# Fitting a nanobody to a bacterial polymer-forming cytoskeletal protein

The site on this bacterial polymer-forming cytoskeletal protein is almost all β-strand, mixing glycines and a few hydrophobic side chains with many charged and polar ones. A binder must bury enough surface to hold on without stranding charges away from water.

Target sequence: MDTQQAVADAAPHEANEDGVESRRDGANKITLGPGDSLDGKLNYNGHVTVQGQAQGEFRVTGNFDVGNGATVKALIEGSNVTIKGDVEGVLTARDKLTLGKSAKLSGDVTVKRLQIEDGASFNGHVRMGSFEQSSGS

Starting nanobody: QVQLVEYGGGSVQAGGYLRLSCVASGSTLMIYNGGWYRQAPGKERELVASISVFGKTNYADSVKGRFTISRDNAKNTVYLQMNSLKPEDTAVYYCAATFTGERGVTYWGQGTQVTVSS

In silico complex, binder last:
Amino acid sequence: MDTQQAVADAAPHEANEDGVESRRDGANKITLGPGDSLDGKLNYNGHVTVQGQAQGEFRVTGNFDVGNGATVKALIEGSNVTIKGDVEGVLTARDKLTLGKSAKLSGDVTVKRLQIEDGASFNGHVRMGSFEQSSGS
Amino acid sequence: QVQLVEYGGGSVQAGGYLRLSCVASGSTLMIYNGGWYRQAPGKERELVASISVFGKTNYADSVKGRFTISRDNAKNTVYLQMNSLKPEDTAVYYCAATFTGERGVTYWGQGTQVTVSS
């Protein structure tokens, strides 16, 4: 690294091949910061973080994170879902749902694994494991 | 108190169309499963169409290809587009829904009249 690259040092440190993981960037990430909002449907091949407000439907192939202070009223599908804010609706976490200590979750969840930290609040229904485990009642 | 309110009913000639909407109010909870039922005079109430929270739809055979159920989760609303209406579609149409966190309780609207004249 040299200091004379100050003018031309706008490019990120990207790998010269393959794809997306080389971009280290959020080429596969969306963040809604505090004060941002989204109303609608999002189908995204990547990760999503919400630190503001969102409602509607969010289907992501990667992780879905709800930050402290964020509010979400939606259908949410993701691999690992981490809740630190307020969420109402229906969540599917294909791998793991984590409720952080400040989380407030109301609604229905379908998950393989559920981790609830001390202090989290959850009101609703949980289905755990594969869908083939339901009794069909 | 959760209330379901139906909109869009009325009278139309055969071959016409109507769009019903069902708006949930009085609750912050999201509609989990939603559906439309109908009851003609002297008949039992029957399911017309249903839509799951994930968007999976089912239709009565008598309406397949003519009716489309849909939902808008941001507006907490369920719709029924009714095309190619026939006189036998004349009935009171009821919205029914369950809500997240309360899936064991079915809420019903008061119904809206649909009349299809020949």

Structures and binding outcomes here are all computed, and none is measured. Numbering runs sequentially along each chain, without an antibody scheme. Each mutant is built on, and compared with, the best design so far, called the current lead. The starting nanobody has no reliably predicted binding position.

## T100V and G101A

What comes of making two CDR3 residues more hydrophobic? T100V with G101A is expected to help, and the mutant becomes the current lead. A defined pose appears, with V100 against target G89 and A101 grazing target S106 and N123. Valine may suit the backbone that a glycine leaves exposed, while alanine may stiffen the loop.

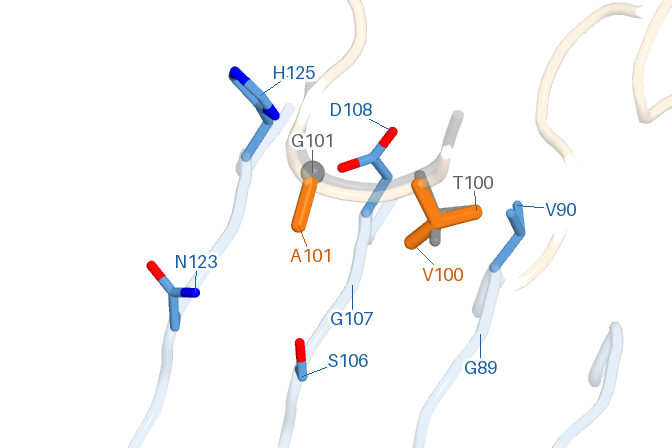
T100V and G101A near target G89, S106 and N123, with old side chains gray, new ones orange and target residues blue. Only one of the repeated predictions is pictured each time, with dashes for its possible hydrogen bonds; the text follows the consensus of the predictions, so the two can differ.

## L29W and Y32D

How does CDR1 take a large ring and an acid? L29W with Y32D is expected to hurt badly. In the lead, L29 brushes target K73 and E88, and Y32 rests on target V90. The mutant has no dependable pose. Aspartate is plausibly a poor neighbour for valine and the nearby target D108, though tryptophan may share the blame.

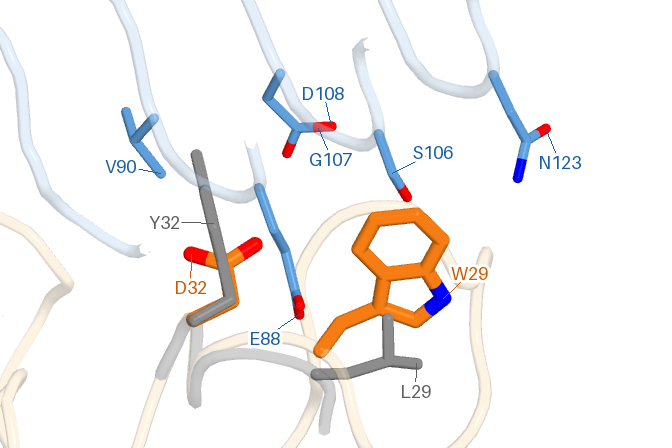
L29W and Y32D overlaid on the lead's pose, near target E88, V90 and D108.

## M30F, F54Y and R103S

What if all three CDRs change at once? A large loss in binding is expected from M30F, F54Y and R103S, and the model cannot place the mutant confidently. In the lead, M30 meets target A74 and hydrogen-bonds through backbone to target E88, F54 covers target L75 and V90, and R103 forms a salt bridge with target D108. Serine cannot supply that charge, but no single mutation is isolated.

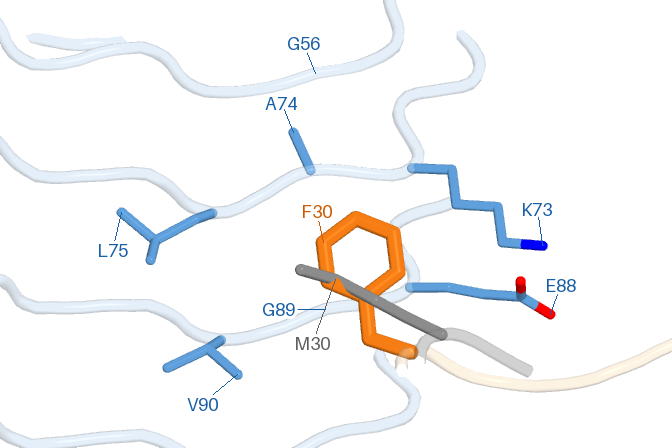
M30F among target K73, A74, E88 and G89.

## L29F and V53L

What does extra hydrophobic bulk do in CDR1 and CDR2? L29F with V53L is expected to hurt severely, leaving the pose uncertain. The lead's L29 is only lightly engaged, whereas V53 sits against target V90, where a longer leucine might not fit.

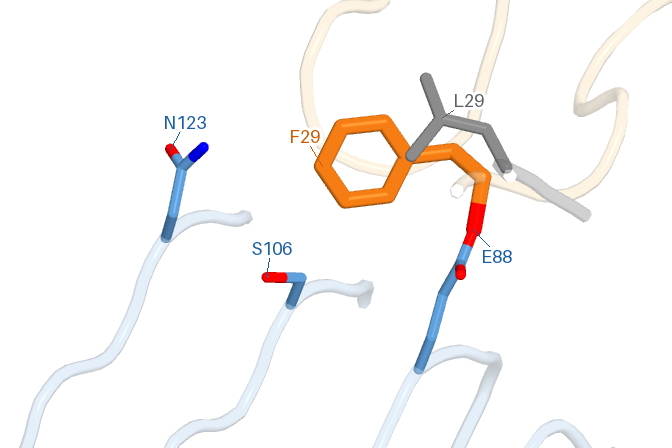
L29F near target E88, S106 and N123.

## L29F and F54H

And if L29F comes with F54H in CDR2? Predicted binding is about unchanged, so the current lead stays. F29 now packs against target E88, but the smaller, more polar H54 only skims target L75 and V90, and V100 loses target G89. Gains and losses may cancel. Since F29 is tolerated here, V53L becomes the likelier cause of the previous result.

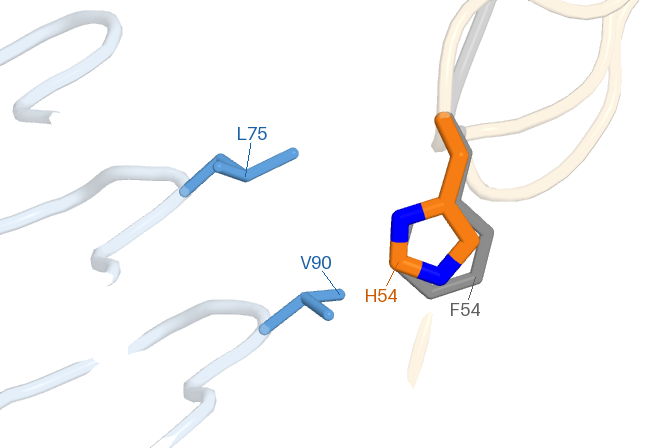
F54H beside target L75 and V90.

## T28I, L29D and Y32F

How does a triple change within CDR1 fare? T28I, L29D and Y32F are expected to hurt greatly, and no clear pose emerges. The lead has a backbone hydrogen bond from T28 to target K73, L29 near target E88, and Y32 on target V90. D29 could be repelled by E88, although the two lost hydroxyls may also matter.

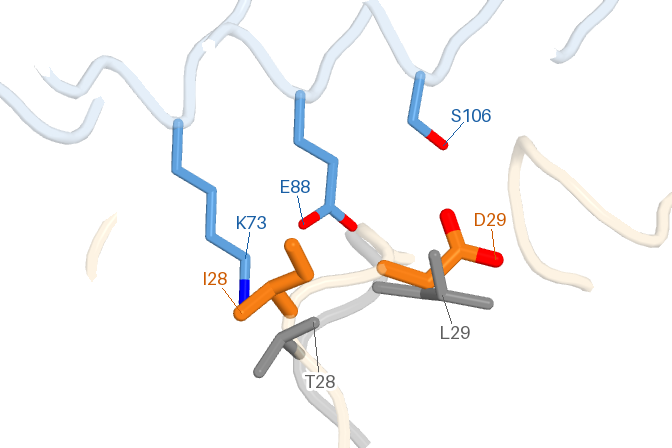
T28I and L29D overlaid on the lead's pose, near target K73, E88 and S106.

## T28I, V53A and A101T

What happens when a small residue in each CDR is reshaped? The combination of T28I, V53A and A101T is expected to hurt heavily. The lead's contacts (T28 with target K73, V53 with V90, A101 lightly with S106 and N123) give way to an unresolved pose. Alanine may be too short to reach V90, and branched threonine may crowd the target strands.

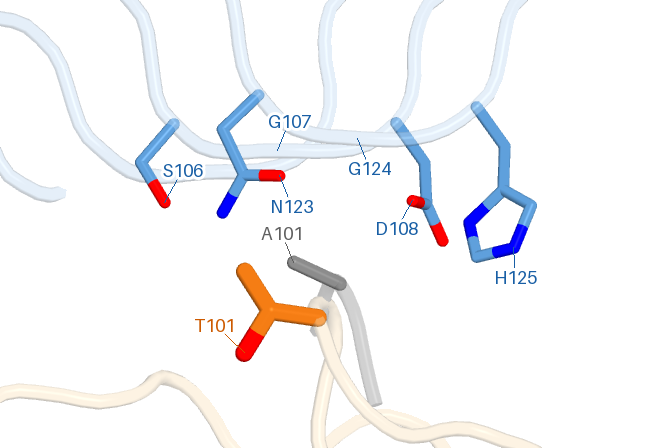
A101T overlaid on the lead's pose, near target S106, D108 and N123.

## L29K, M30F and F54Y

What does a CDR1 lysine do alongside two aromatic substitutions? L29K, M30F and F54Y are expected to help, and all three carry forward in a new lead.

Where M30 packs only on target A74, F30 spreads across K73, A74, E88 and G89, keeping the backbone bond to E88. A flat ring seems well suited to this patch of small residues and long side-chain stems. Y54 still covers target L75 and V90, K29 just grazes target E88, and T28 gains packing against target K73. M30F and F54Y also appear in the poorly scoring R103S mutant, so their effect depends on position 29, position 103 or both.

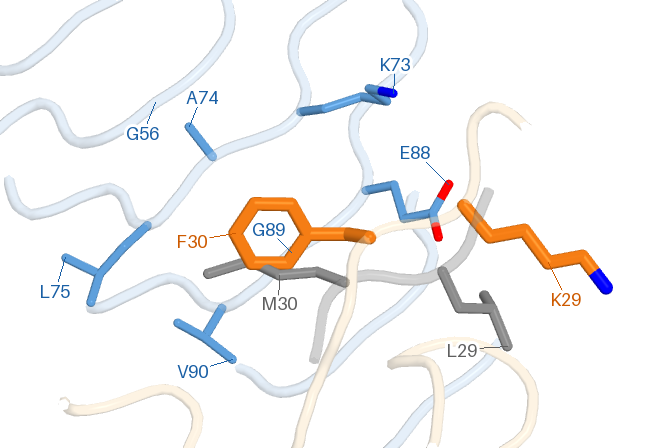
M30F and L29K beside target K73, A74, E88 and G89.

## F30W and R103L

What follows from a bigger CDR1 ring and an uncharged CDR3 side chain? F30W with R103L is expected to hurt sharply, with no trustworthy pose. Tryptophan may overfill the patch around target A74 that F30 covers, and leucine cannot replace the salt bridge from R103 to target D108.

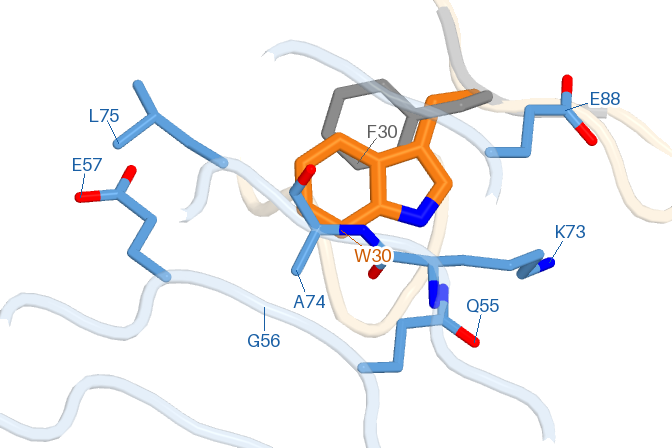
F30W overlaid on the lead's pose, near target K73, A74, L75 and E88.

## Y32L, S52D and R103K

How does the lead respond to a leucine, an aspartate and a lysine, one per CDR? Y32L, S52D and R103K are expected to help, making this mutant the current lead.

The contacts do not readily explain why. Y32 packs on target V90 and hydrogen-bonds to target D108, while L32 barely reaches either. Position 52 has no steady contact before or after, and K103 gives up the salt bridge. Binder T28 also loses its packing on target K73, and binder N73 its backbone bond to target Q55. In return, binder A74 meets Q55 and A101 gains a backbone hydrogen bond to D108, perhaps because the smaller side chains let CDR3 settle closer.

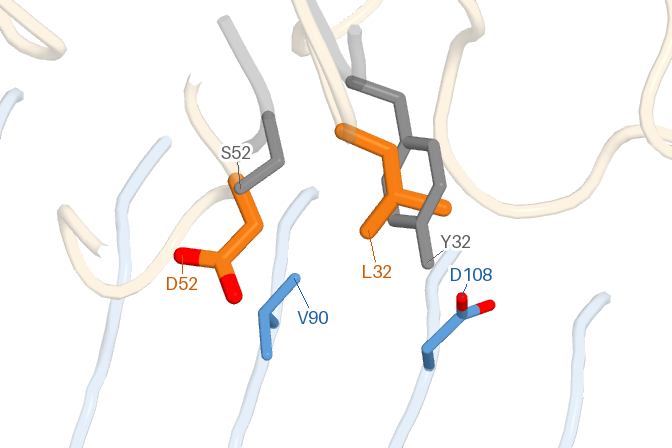
Y32L and S52D with target V90 and D108.

## K29Y and F30M

What if the CDR1 ring moves one position earlier? K29Y with F30M is expected to hurt a great deal. Y29 packs against target E88 and bonds to it through backbone, more than K29 manages. M30 keeps its own E88 bond but packs only on target A74 and L75, losing the broad coverage of F30. A101 also loses its bond to target D108. Extra contact at 29 apparently cannot offset these losses.

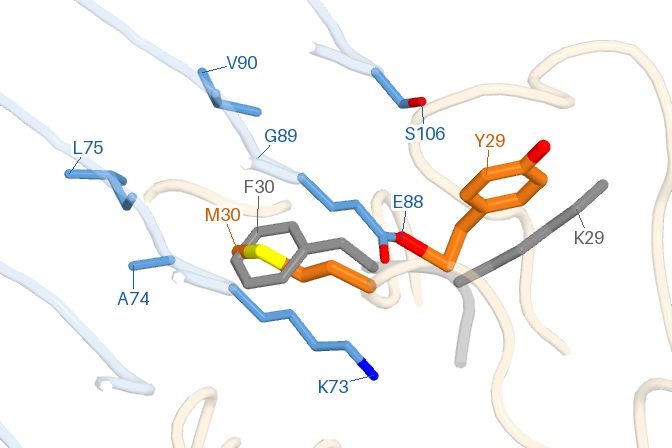
F30M and K29Y near target K73, A74, L75 and E88.

## K29F and E102V

How do hydrophobic replacements for two charged loop residues fare? K29F with E102V is expected to hurt. K29 brushes target K73 and E88, and F29 only E88, while V102 loses the faint touch of E102 on target H125. K103 picks up H125, but binder A74 leaves target Q55 and the bond from A101 to target D108 disappears. These peripheral residues may influence how the whole nanobody sits.

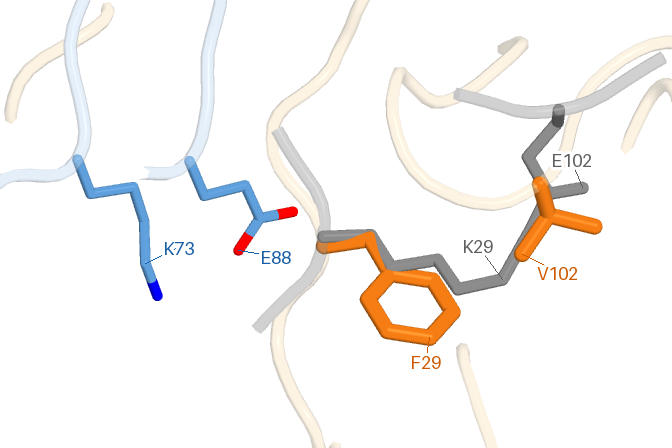
K29F and E102V with target K73 and E88.

## V53K and A101V

What about lysine in CDR2 and valine in CDR3? V53K and A101V are expected to hurt markedly, and the predicted pose becomes unreliable. Lysine puts a charge where V53 meets hydrophobic target V90. Valine adds a branch where A101 packs on target N123 and bonds to D108. Either could disrupt a close fit.

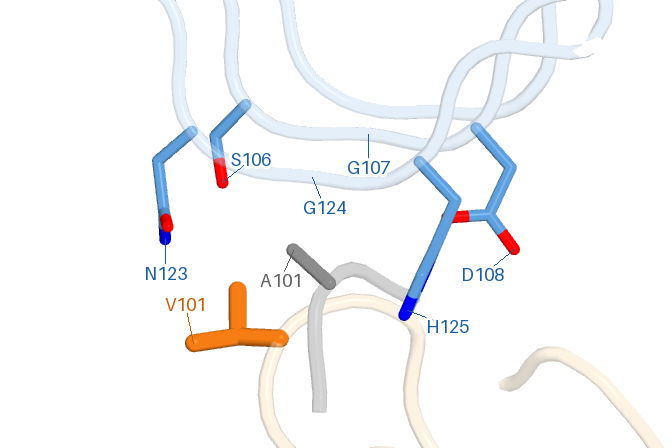
A101V overlaid on the lead's pose, near target G107, D108 and N123.

## T28I and F30L

What do two aliphatic substitutions do to CDR1? T28I with F30L is expected to hurt substantially. I28 only grazes target Q55 and K73, without the backbone bond of T28. L30 retains just target A74 from the contacts of F30. Binder A74 shifts from target Q55 to G40, V100 loses target G107, and A101 loses its bond to target D108. K103 gains a salt bridge to D108, which evidently does not compensate.

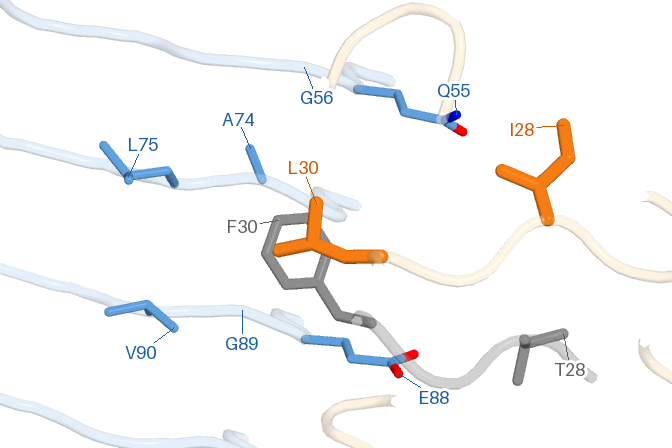
F30L and T28I near target Q55, A74, E88 and G89.

## K29Q, F30Q and Y54N

How do polar amides fare in CDR1 and CDR2? A steep drop in binding is expected from K29Q, F30Q and Y54N, with no convincing pose. The mutant loses the charge near target E88 and the rings over target A74 and L75. Amides probably replace that nonpolar packing poorly.

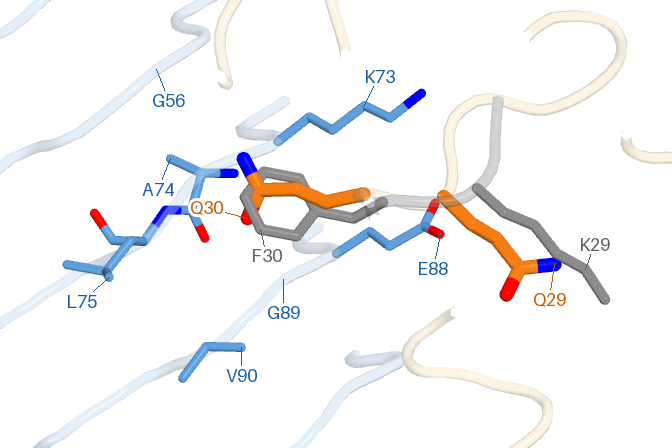
F30Q and K29Q overlaid on the lead's pose, near target K73, A74 and E88.

## T28D, F30Y and Y54Q

What if an acid, a hydroxyl and an amide enter the same two loops? T28D, F30Y and Y54Q are expected to hurt considerably, and the pose is again uncertain. T28D alters the residue bonded to target K73, F30Y adds a polar tip to the ring over target A74, and Y54Q removes the ring from target L75 and V90. Their separate effects cannot be told apart.

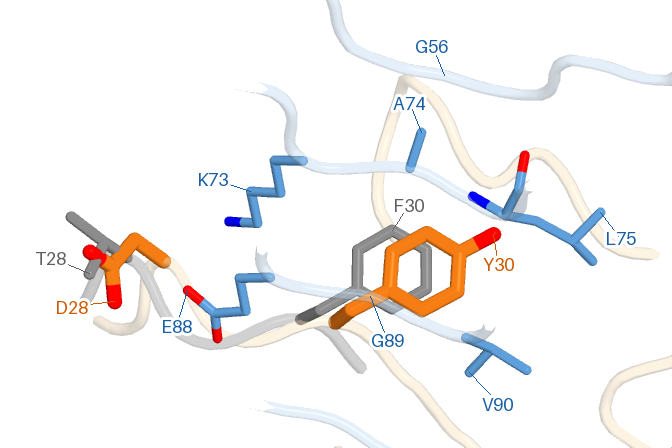
F30Y and T28D near target K73, A74, L75 and E88.

## The resulting design

The best design overall carries L29K, M30F, Y32L, S52D, F54Y, T100V, G101A and R103K. It is expected to bind far better than the start, although its modelled interface is only moderately confident.

Final nanobody: QVQLVEYGGGSVQAGGYLRLSCVASGSTKFILNGGWYRQAPGKERELVASIDVYGKTNYADSVKGRFTISRDNAKNTVYLQMNSLKPEDTAVYYCAATFVAEKGVTYWGQGTQVTVSS

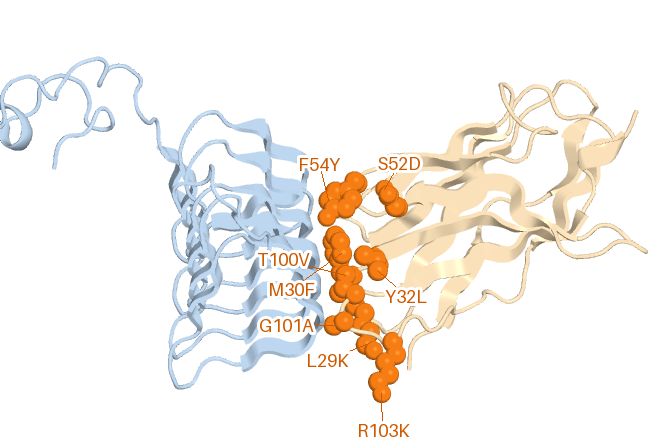
The final complex, with the target pale blue, the binder pale orange and side chains that differ from the start as orange spheres.

## What this target wants

The predictions favor nonpolar packing across the strands, secured by backbone hydrogen bonds. On the binder, that means phenylalanine at 30 over target K73, A74, E88 and G89, valine at 53 on V90, and tyrosine or phenylalanine at 54 over L75 and V90. In CDR3, they favor valine at 100 against target G89 and G107, and a small alanine at 101 against N123.

Backbone bonds link binder T28, F30 and A101 to target K73, E88 and D108, respectively. The framework contributes too, with binder N73 on target G56 and E57, and binder A74 on target D39 and Q55. Every lead keeps a positive charge at 103, though a steady salt bridge appears unnecessary.

The predictions argue against replacing T28, F30 or V53, putting amides at 54, branching position 101, or placing acids in CDR1. Because every mutant combines mutations, these preferences for individual positions remain inferences.